# Fitting a minibinder to a nitroreductase surface

How can a small protein hold on to a surface that mixes β-strand backbone, greasy helical faces and scattered charges? Any polar group it buries gives up water and needs a new partner, while any hydrocarbon has to fit the space available. That was the problem posed by our target, a nitroreductase family protein from Neisseriaceae.

The target sequence: MSGAAWGAAEKMDCSHFVVLLSRRQAALQEDYRRRMWADIHGFGPEAVQIREGVFADFARNDFALGESPRAFDDWAAKQAYIALANMMTAAALIGIDSTPVEGFNAAEANRLLAEKGLIDPELCQVAVMAAFGYRAAEPRPKTRLPAEEVIRWIE

The 68-residue starting binder: SMKIFILVVDPLDDGETLNIVVEREGDEITLRLSSEDDTLVVAIAELFIDIVKDRKEGRKRRIRIVRV

Modelled complex:
Amino acid sequence: MSGAAWGAAEKMDCSHFVVLLSRRQAALQEDYRRRMWADIHGFGPEAVQIREGVFADFARNDFALGESPRAFDDWAAKQAYIALANMMTAAALIGIDSTPVEGFNAAEANRLLAEKGLIDPELCQVAVMAAFGYRAAEPRPKTRLPAEEVIRWIE
Amino acid sequence: SMKIFILVVDPLDDGETLNIVVEREGDEITLRLSSEDDTLVVAIAELFIDIVKDRKEGRKRRIRIVRV
């Protein structure tokens, strides 16, 4: 079995393991957008039509999400990373340890979830994983580039 | 007995700023989450409640999670 295993889940010394999924482009077409804006968010027909135009312009011109199939899927996956960052921050506020997990083969992770009937791999993919719980030992101190290399204030 | 939690993130979900308030009164920590219909708030609440219930004996602080 080449490197695609759930080995990340088996190596974690935490009580809970989180799999964050994102929708692929095929799942984010007009039917999905209409359901979200009209049915879930409750916007009326005029507001939905405006949002379709704004989204189409954003996707085509501002972020070039149509330049490859991967571009759209990667944008959707970035939204999952934002959700993860919020989850990890909220955990830290109440003393729950967490760490992102990227030590997996994406194609094999998607295949295994599909085999278990947990995703349709044409519509959904693994974006990132994470471990949550209470660690037994302190991690090594974090190291980063100097602040002046990564921070700039503009007035 | 590791548990697996799966979350699907929708990129067009109606995302408000996630407002989190932490209050401490003695040995009790309360986490208040401000958006009750937000999928992320539901995910945080469900996951964290289960983590707190599973924590090892000897943890001193009581943790309460409240959705507003």
């Amino acid at each position: 079995m080449s490197g695609a295993a759930w080995g990340a889940a088996e190596k974690m010394d935490c009580s809970h393991f989180v799999v964050l999924l994102s929708r692929r482009q095929a799942a984010l077409q007009e039917d999905y957008r209409r359901r979200m804006w009209a049915d879930i968010h409750g916007f009326g027909p005029e507001a939905v039509q405006i949002r379709e135009g704004v989204f189409a312009d954003f996707a085509r011109n501002d972020f070039a999400l149509g330049e490859s199939p991967r571009a759209f899927d990667d944008w959707a996956a970035k939204q999952a990373y934002i959700a993860l960052a919020n989850m990890m921050t909220a955990a830290a506020l109440i003393g729950i340890d967490s760490t992102p997990v990227e030590g997996f083969n994406a194609a094999e992770a998607n295949r295994l979830l599909a085999e278990k009937g947990l995703i349709d791999p044409e519509l959904c993919q693994v974006a990132v994983m994470a471990a949550f719980g209470y660690r037994a030992a302190e991690p090594r101190p974090k190291t980063r580039l100097p602040a002046e290399e990564v921070i700039r204030w503009i007035e | 007995s590791m548990k697996i939690f799966i979350l699907v993130v929708d990129p067009l979900d109606d995302g408000e700023t996630l407002n989190i308030v932490v209050e401490r009164e003695g040995d009790e920590i309360t986490l208040r989450l401000s958006s009750e219909d937000d999928t992320l708030v539901v995910a945080i609440a469900e996951l964290f409640i289960d983590i707190v219930k599973d924590r090892k004996e000897g943890r001193k602080r009581r943790i309460r999670i409240v959705r507003v």

Every structure and every shift in binding described here was computed, and none was checked by measurement. In each round, a script made swaps in the best design so far.

## Round 1: I6V+I29V+I51L

Binder I6 lay against target L21, binder I29 grazed target I94, and binder I51, on a helix, sat among target H16, I96, F132 and Y134. The predicted call: worse.

Both valines kept their partners, and the leucine added a backbone hydrogen bond to target Y134. Small packing losses elsewhere may have mattered, but no single swap could be blamed.

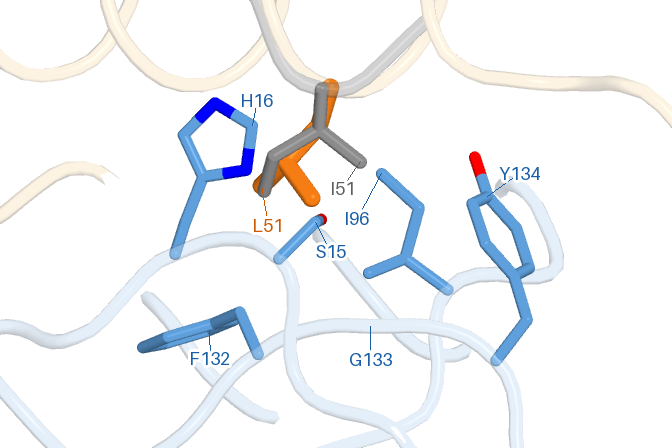
I51L near target H16, I96, F132 and Y134, with the old side chain gray, the new one orange and target residues blue. Dashes in these pictures mark polar contacts in a single prediction; the text goes by what most predictions agree on, which may be fewer bonds.

## Round 2: D14E+I51M

Binder D14, in a loop, touched target H41 and hydrogen-bonded to it through the backbone, while binder I51 occupied its site on the helix. Set against the best design so far, this variant was a weaker predicted binder.

The glutamate gained a salt bridge to target R51 but lost the hydrogen bond, and the methionine missed target Y134. Perhaps an exposed ion pair could not repay those losses.

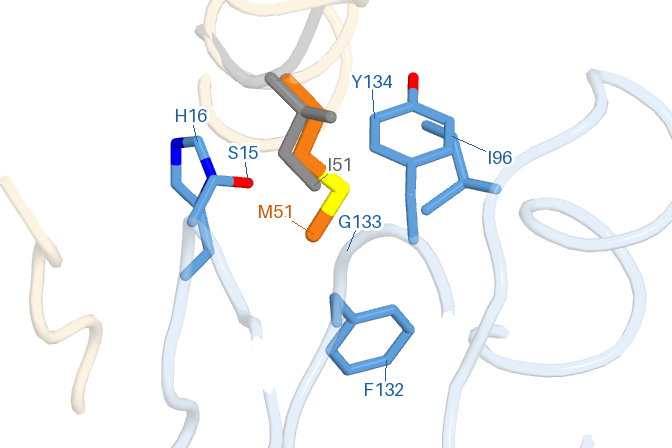
I51M near target H16, I96, F132 and Y134.

## Round 3: I4E+L47F

Binder I4, on the first strand, brushed target F17 and V19, and binder L47 nestled against target H16, V18 and F132. The computed effect on binding was negative.

No reliable bound arrangement emerged. A charge near greasy residues or an oversized ring could have been responsible.

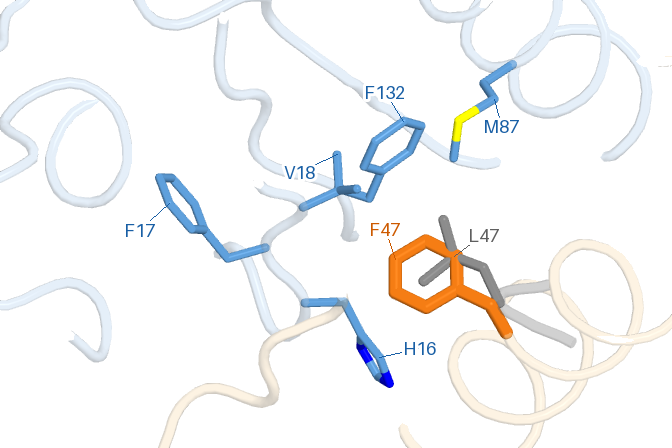
L47F near target H16, V18 and F132.

## Round 4: L7D+V9D+L40K

Binder L7 and V9 paired their backbone with the target strand at V19 and L21. Their side chains met target L20 and Q79, A80 and A83, respectively, while binder L40 touched target A83, N86 and M87. The predicted outcome was a large loss.

The complex could not be modelled with confidence. Burying charges in this largely nonpolar patch probably cost too much.

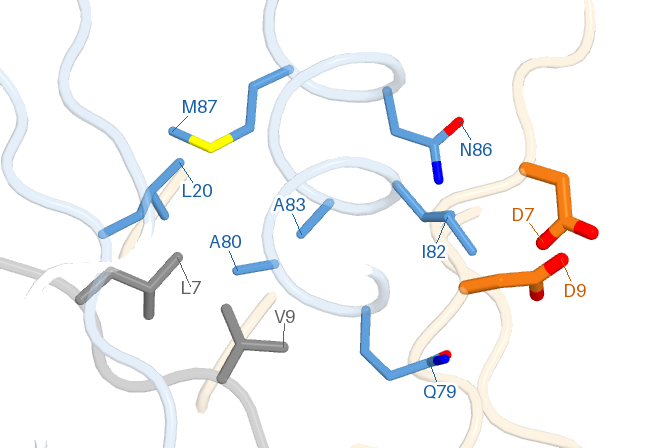
V9D and L7D near target L20, Q79, A80 and A83, with the variant laid onto the earlier design's pose.

## Round 5: L47T+R59M

Binder L47 bridged target H16, V18 and F132, and binder R59, in a loop, leaned on target Y134. The computed call: worse.

Threonine reached only target H16, and methionine found no lasting partner. Together with round 3, this suggested that leucine's size suited position 47, though neither round isolated it.

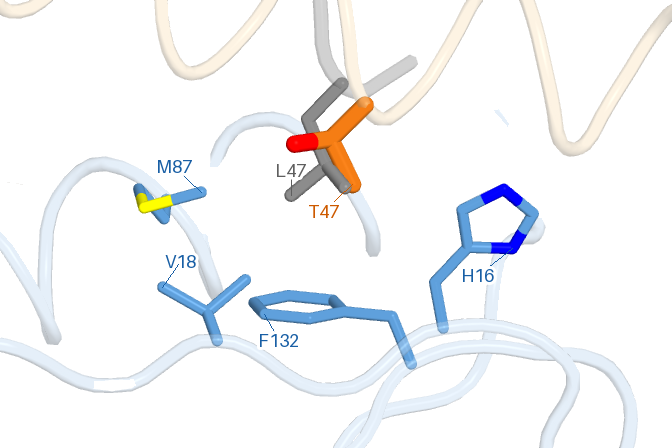
L47T near target H16, V18 and F132.

## Round 6: K3L+I6Y

Binder K3 made backbone hydrogen bonds with target S15 and F17 and lay along H16, while binder I6 touched target L21. This variant was expected to bind more weakly than the best design so far.

Its placement was too uncertain to interpret. Either swap might have disturbed the strand pairing.

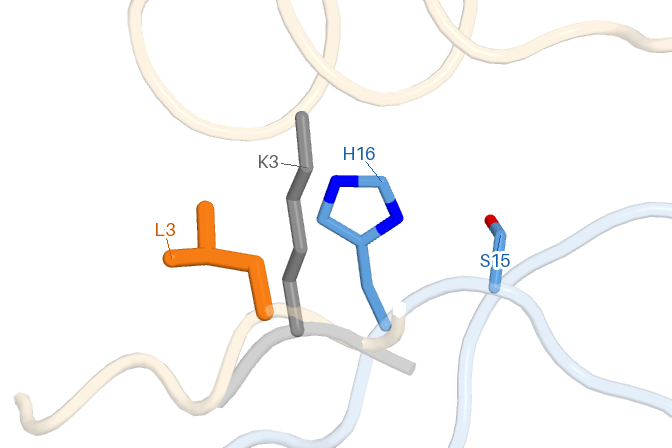
K3L near target S15 and H16.

## Round 7: F5M+K60G

Binder F5 paired with target F17 and V19 and rested on V18, whereas binder K60, in a loop, had no steady partner. The predicted effect was positive, and both swaps were carried forward.

Methionine kept the same contacts, and binder R59 gained hydrogen bonds to the backbone of target Y134 and R135. The neighbouring glycine may have let that loop settle, but the credit belonged to the pair.

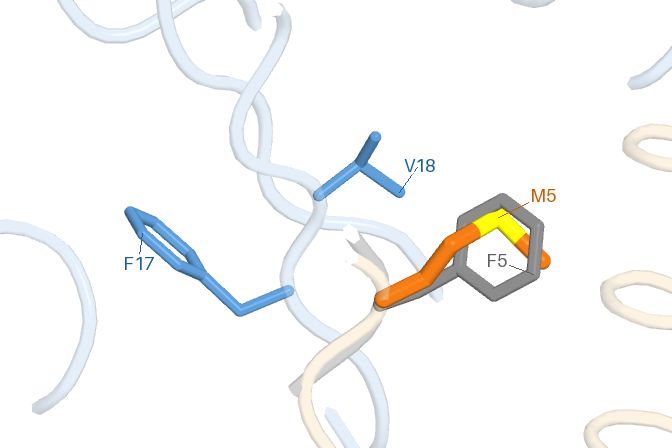
F5M near target F17 and V18.

## Round 8: K3W

Binder K3 still paired with target S15 and F17, alongside H16. Against the best design so far, the modelled outcome was a loss.

Tryptophan preserved those contacts, although binder D54 slipped off target H16. The contacts explained little, but since leucine had also appeared in a losing variant, this position may prefer a flexible, charged side chain.

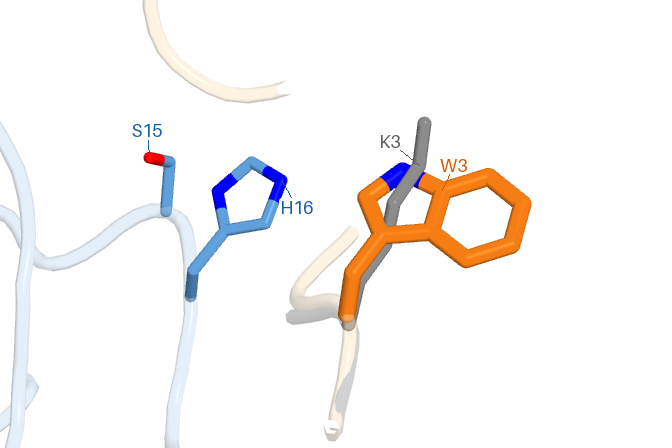
K3W near target S15 and H16.

## Round 9: D13E+R55E

Binder D13, in a loop, skimmed target M36 and H41, and binder R55, on the helix, lay against target Y134. The predicted call: no real difference, so neither swap was kept.

Binder E13 made only glancing contacts, while E55 stayed on target Y134 and hydrogen-bonded to it. Binder L12 traded target Y32, R33 and W37 for Q79 and I82. Gains and losses apparently cancelled.

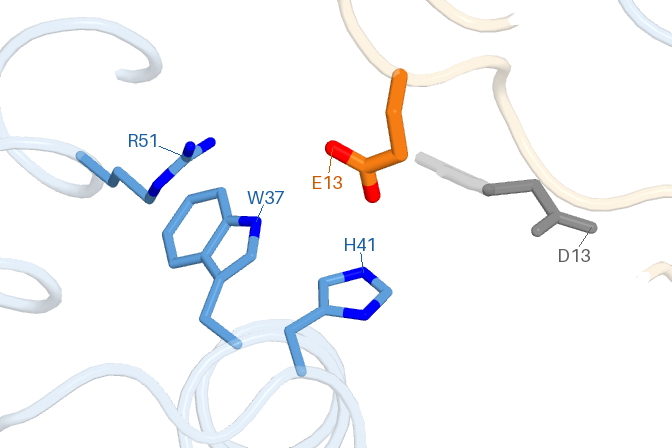
D13E near target W37, H41 and R51, with the old binder laid onto the new pose.

## Round 10: E16Q+I44T+K56G

Binder loop residues E16 and K56 had no consistent target contact, and binder I44, on the helix, touched target M87 and A90. This variant was a stronger predicted binder than the best design so far, and all three swaps stayed.

Binder Q16 settled against target Q79, I82 and A83, with a backbone hydrogen bond to N86. The threonine made only slight contact, and the glycine none that lasted. A neutral amide is cheaper to bury than a carboxylate, a plausible explanation that was never tested alone.

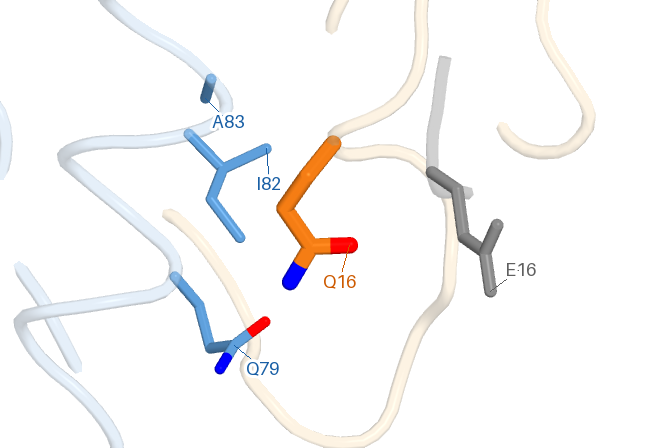
E16Q near target Q79, I82 and A83, with the old binder laid onto the new pose.

## Round 11: T17I+I20N+I51F

Binder T17 grazed target N86, binder I20 on the second strand covered target A90 and L93, and binder I51 still met target H16, I96, F132 and Y134. The computed effect was negative.

Isoleucine added nothing at 17, asparagine largely let go of its greasy patch, and phenylalanine exchanged target F132 for G133. Poorer hydrophobic fit was a likely cause.

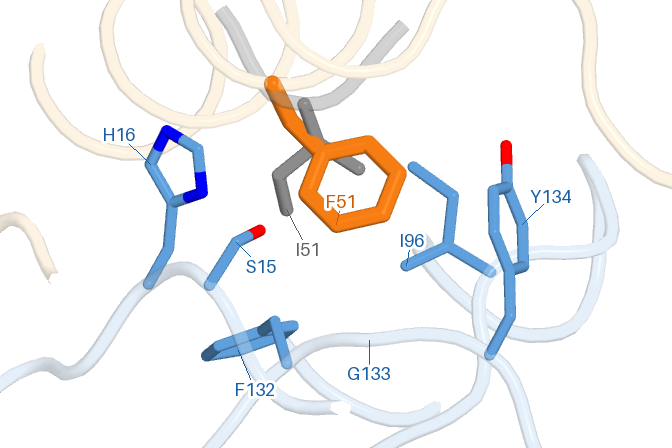
I51F near target H16, I96, F132, G133 and Y134.

## Round 12: L40F+F48L+R55L

Binder L40 touched target A83 and M87, and binder F48 filled a pocket of target A90, A91, I94, I96 and F132. Binder R55 lay on target Y134 and hydrogen-bonded to its backbone. The predicted outcome was a loss.

Binder F40 added target N86, and binder L55 added target S15 but lost the hydrogen bond. Binder L48 no longer reached target I96 or F132, so an underfilled pocket may have contributed.

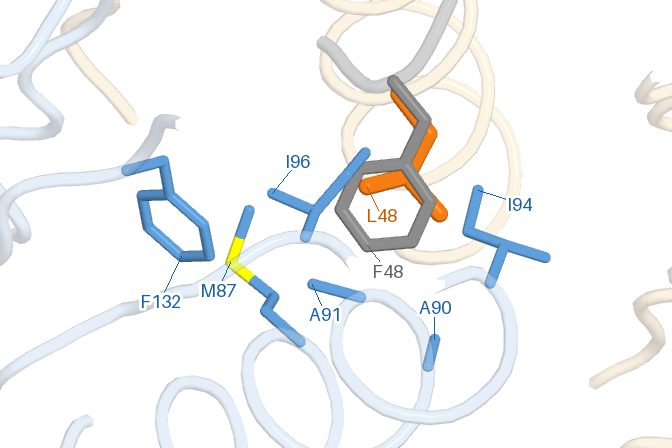
F48L near target A90, A91, I94, I96 and F132.

## Round 13: D10A+I63K

Binder D10, just past the first strand, formed a salt bridge with target R23 and a hydrogen bond with Y32. Binder I63, on the fourth strand, touched target I94. The modelled call: far worse.

No trustworthy complex resulted. Removing a polar anchor and placing a charge against hydrocarbon could each have hurt.

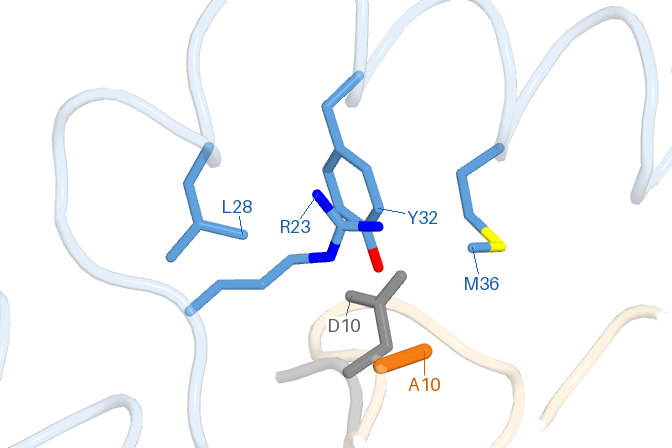
D10A near target R23, L28, Y32 and M36.

## Round 14: L12F

Binder L12 projected from its loop toward target L28, Y32, R33 and F55. The variant was predicted to bind more strongly than the best design so far, and the swap was kept.

The ring gave up target Y32 but added M36, W37 and W75, and the backbone hydrogen-bonded to target H41. This lone swap probably worked by filling an aromatic-rich pocket more completely.

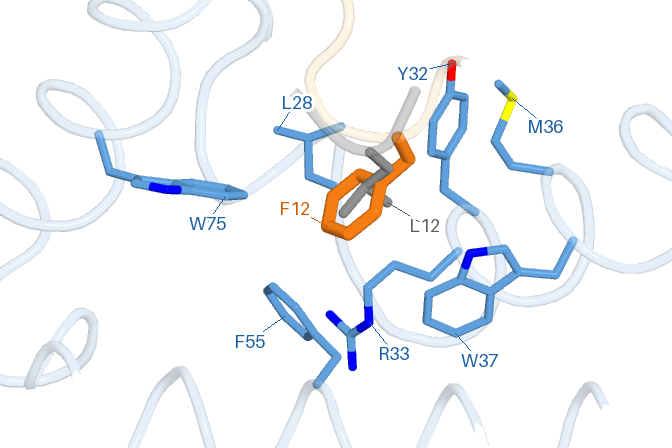
L12F among target L28, R33, M36, W37, F55 and W75.

## Round 15: F48Q

Binder F48 sat in the pocket of target A90, A91, I94, I96 and F132. The computed effect on binding was strongly negative.

The binder no longer had a convincing placement. With nothing else changed, the likely cause was a polar amide taking the place of a ring in a hydrophobic pocket.

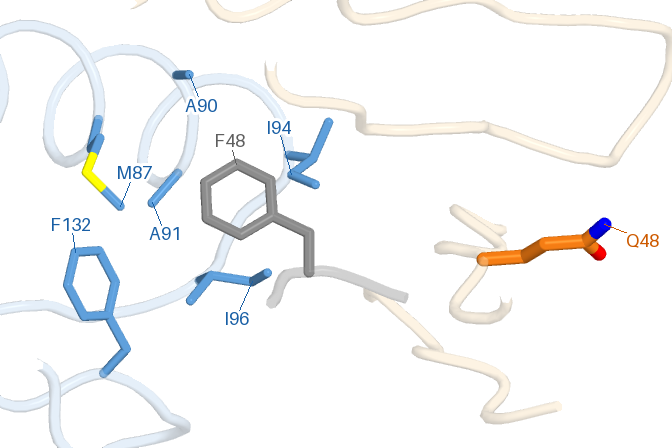
F48Q near target A90, A91, I94, I96 and F132, with the variant laid onto the earlier design's pose.

## Round 16: L7V+F48L

Binder L7 paired with target V19 and L21 and touched M87, while binder F48 spanned its pocket as far as target I96 and F132. Against the best design so far, the predicted outcome was a large loss.

Valine kept the pairing but missed target M87, and leucine again fell short of target I96 and F132. New contacts around target R23 evidently did not compensate for the two smaller side chains.

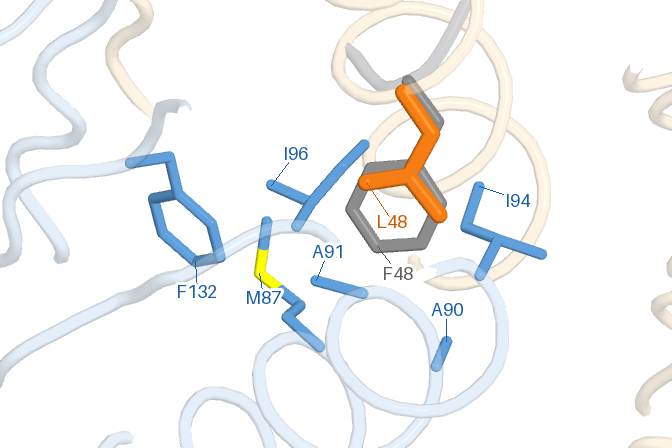
F48L near target M87, A90, I94, I96 and F132.

## What this target wants

The overall best design came from round 14 and carried F5M+L12F+E16Q+I44T+K56G+K60G. It was predicted to bind far better than the start, with a confidently modelled interface.

Its sequence: SMKIMILVVDPFDDGQTLNIVVEREGDEITLRLSSEDDTLVVATAELFIDIVKDRGEGRGRRIRIVRV

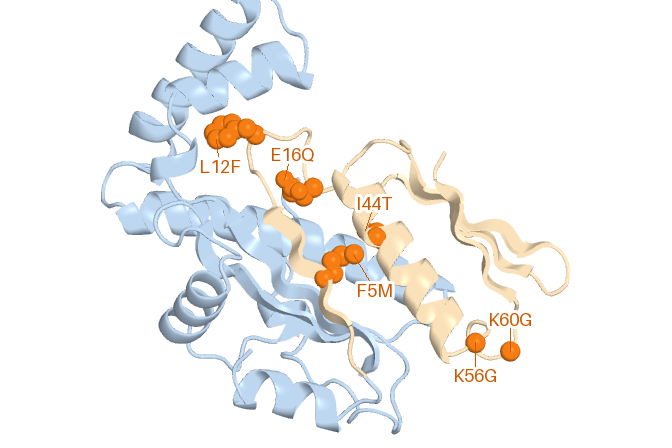
The final complex, with the target pale blue, the binder pale orange and side chains that differ from the start as orange spheres.

The predictions favored a binder strand paired with the target from S15 to L21, with lysine at binder position 3 and nonpolar side chains at 5, 7 and 9. The clearest side-chain preferences were for phenylalanine at binder 12, near target W37, F55 and W75, and at binder 48, reaching target I96 and F132.

Evidence from combined swaps was less certain. It favored an aspartate at binder 10 facing target R23 and Y32, a neutral glutamine at 16, leucines at 40 and 47, and isoleucines at 20, 51 and 63.

Above all, the predictions favored avoiding charged or polar groups in the buried greasy patches, and side chains too small to fill them. Extra bulk helped where a pocket seemed to have room, as at binder 12, but not at binder 3.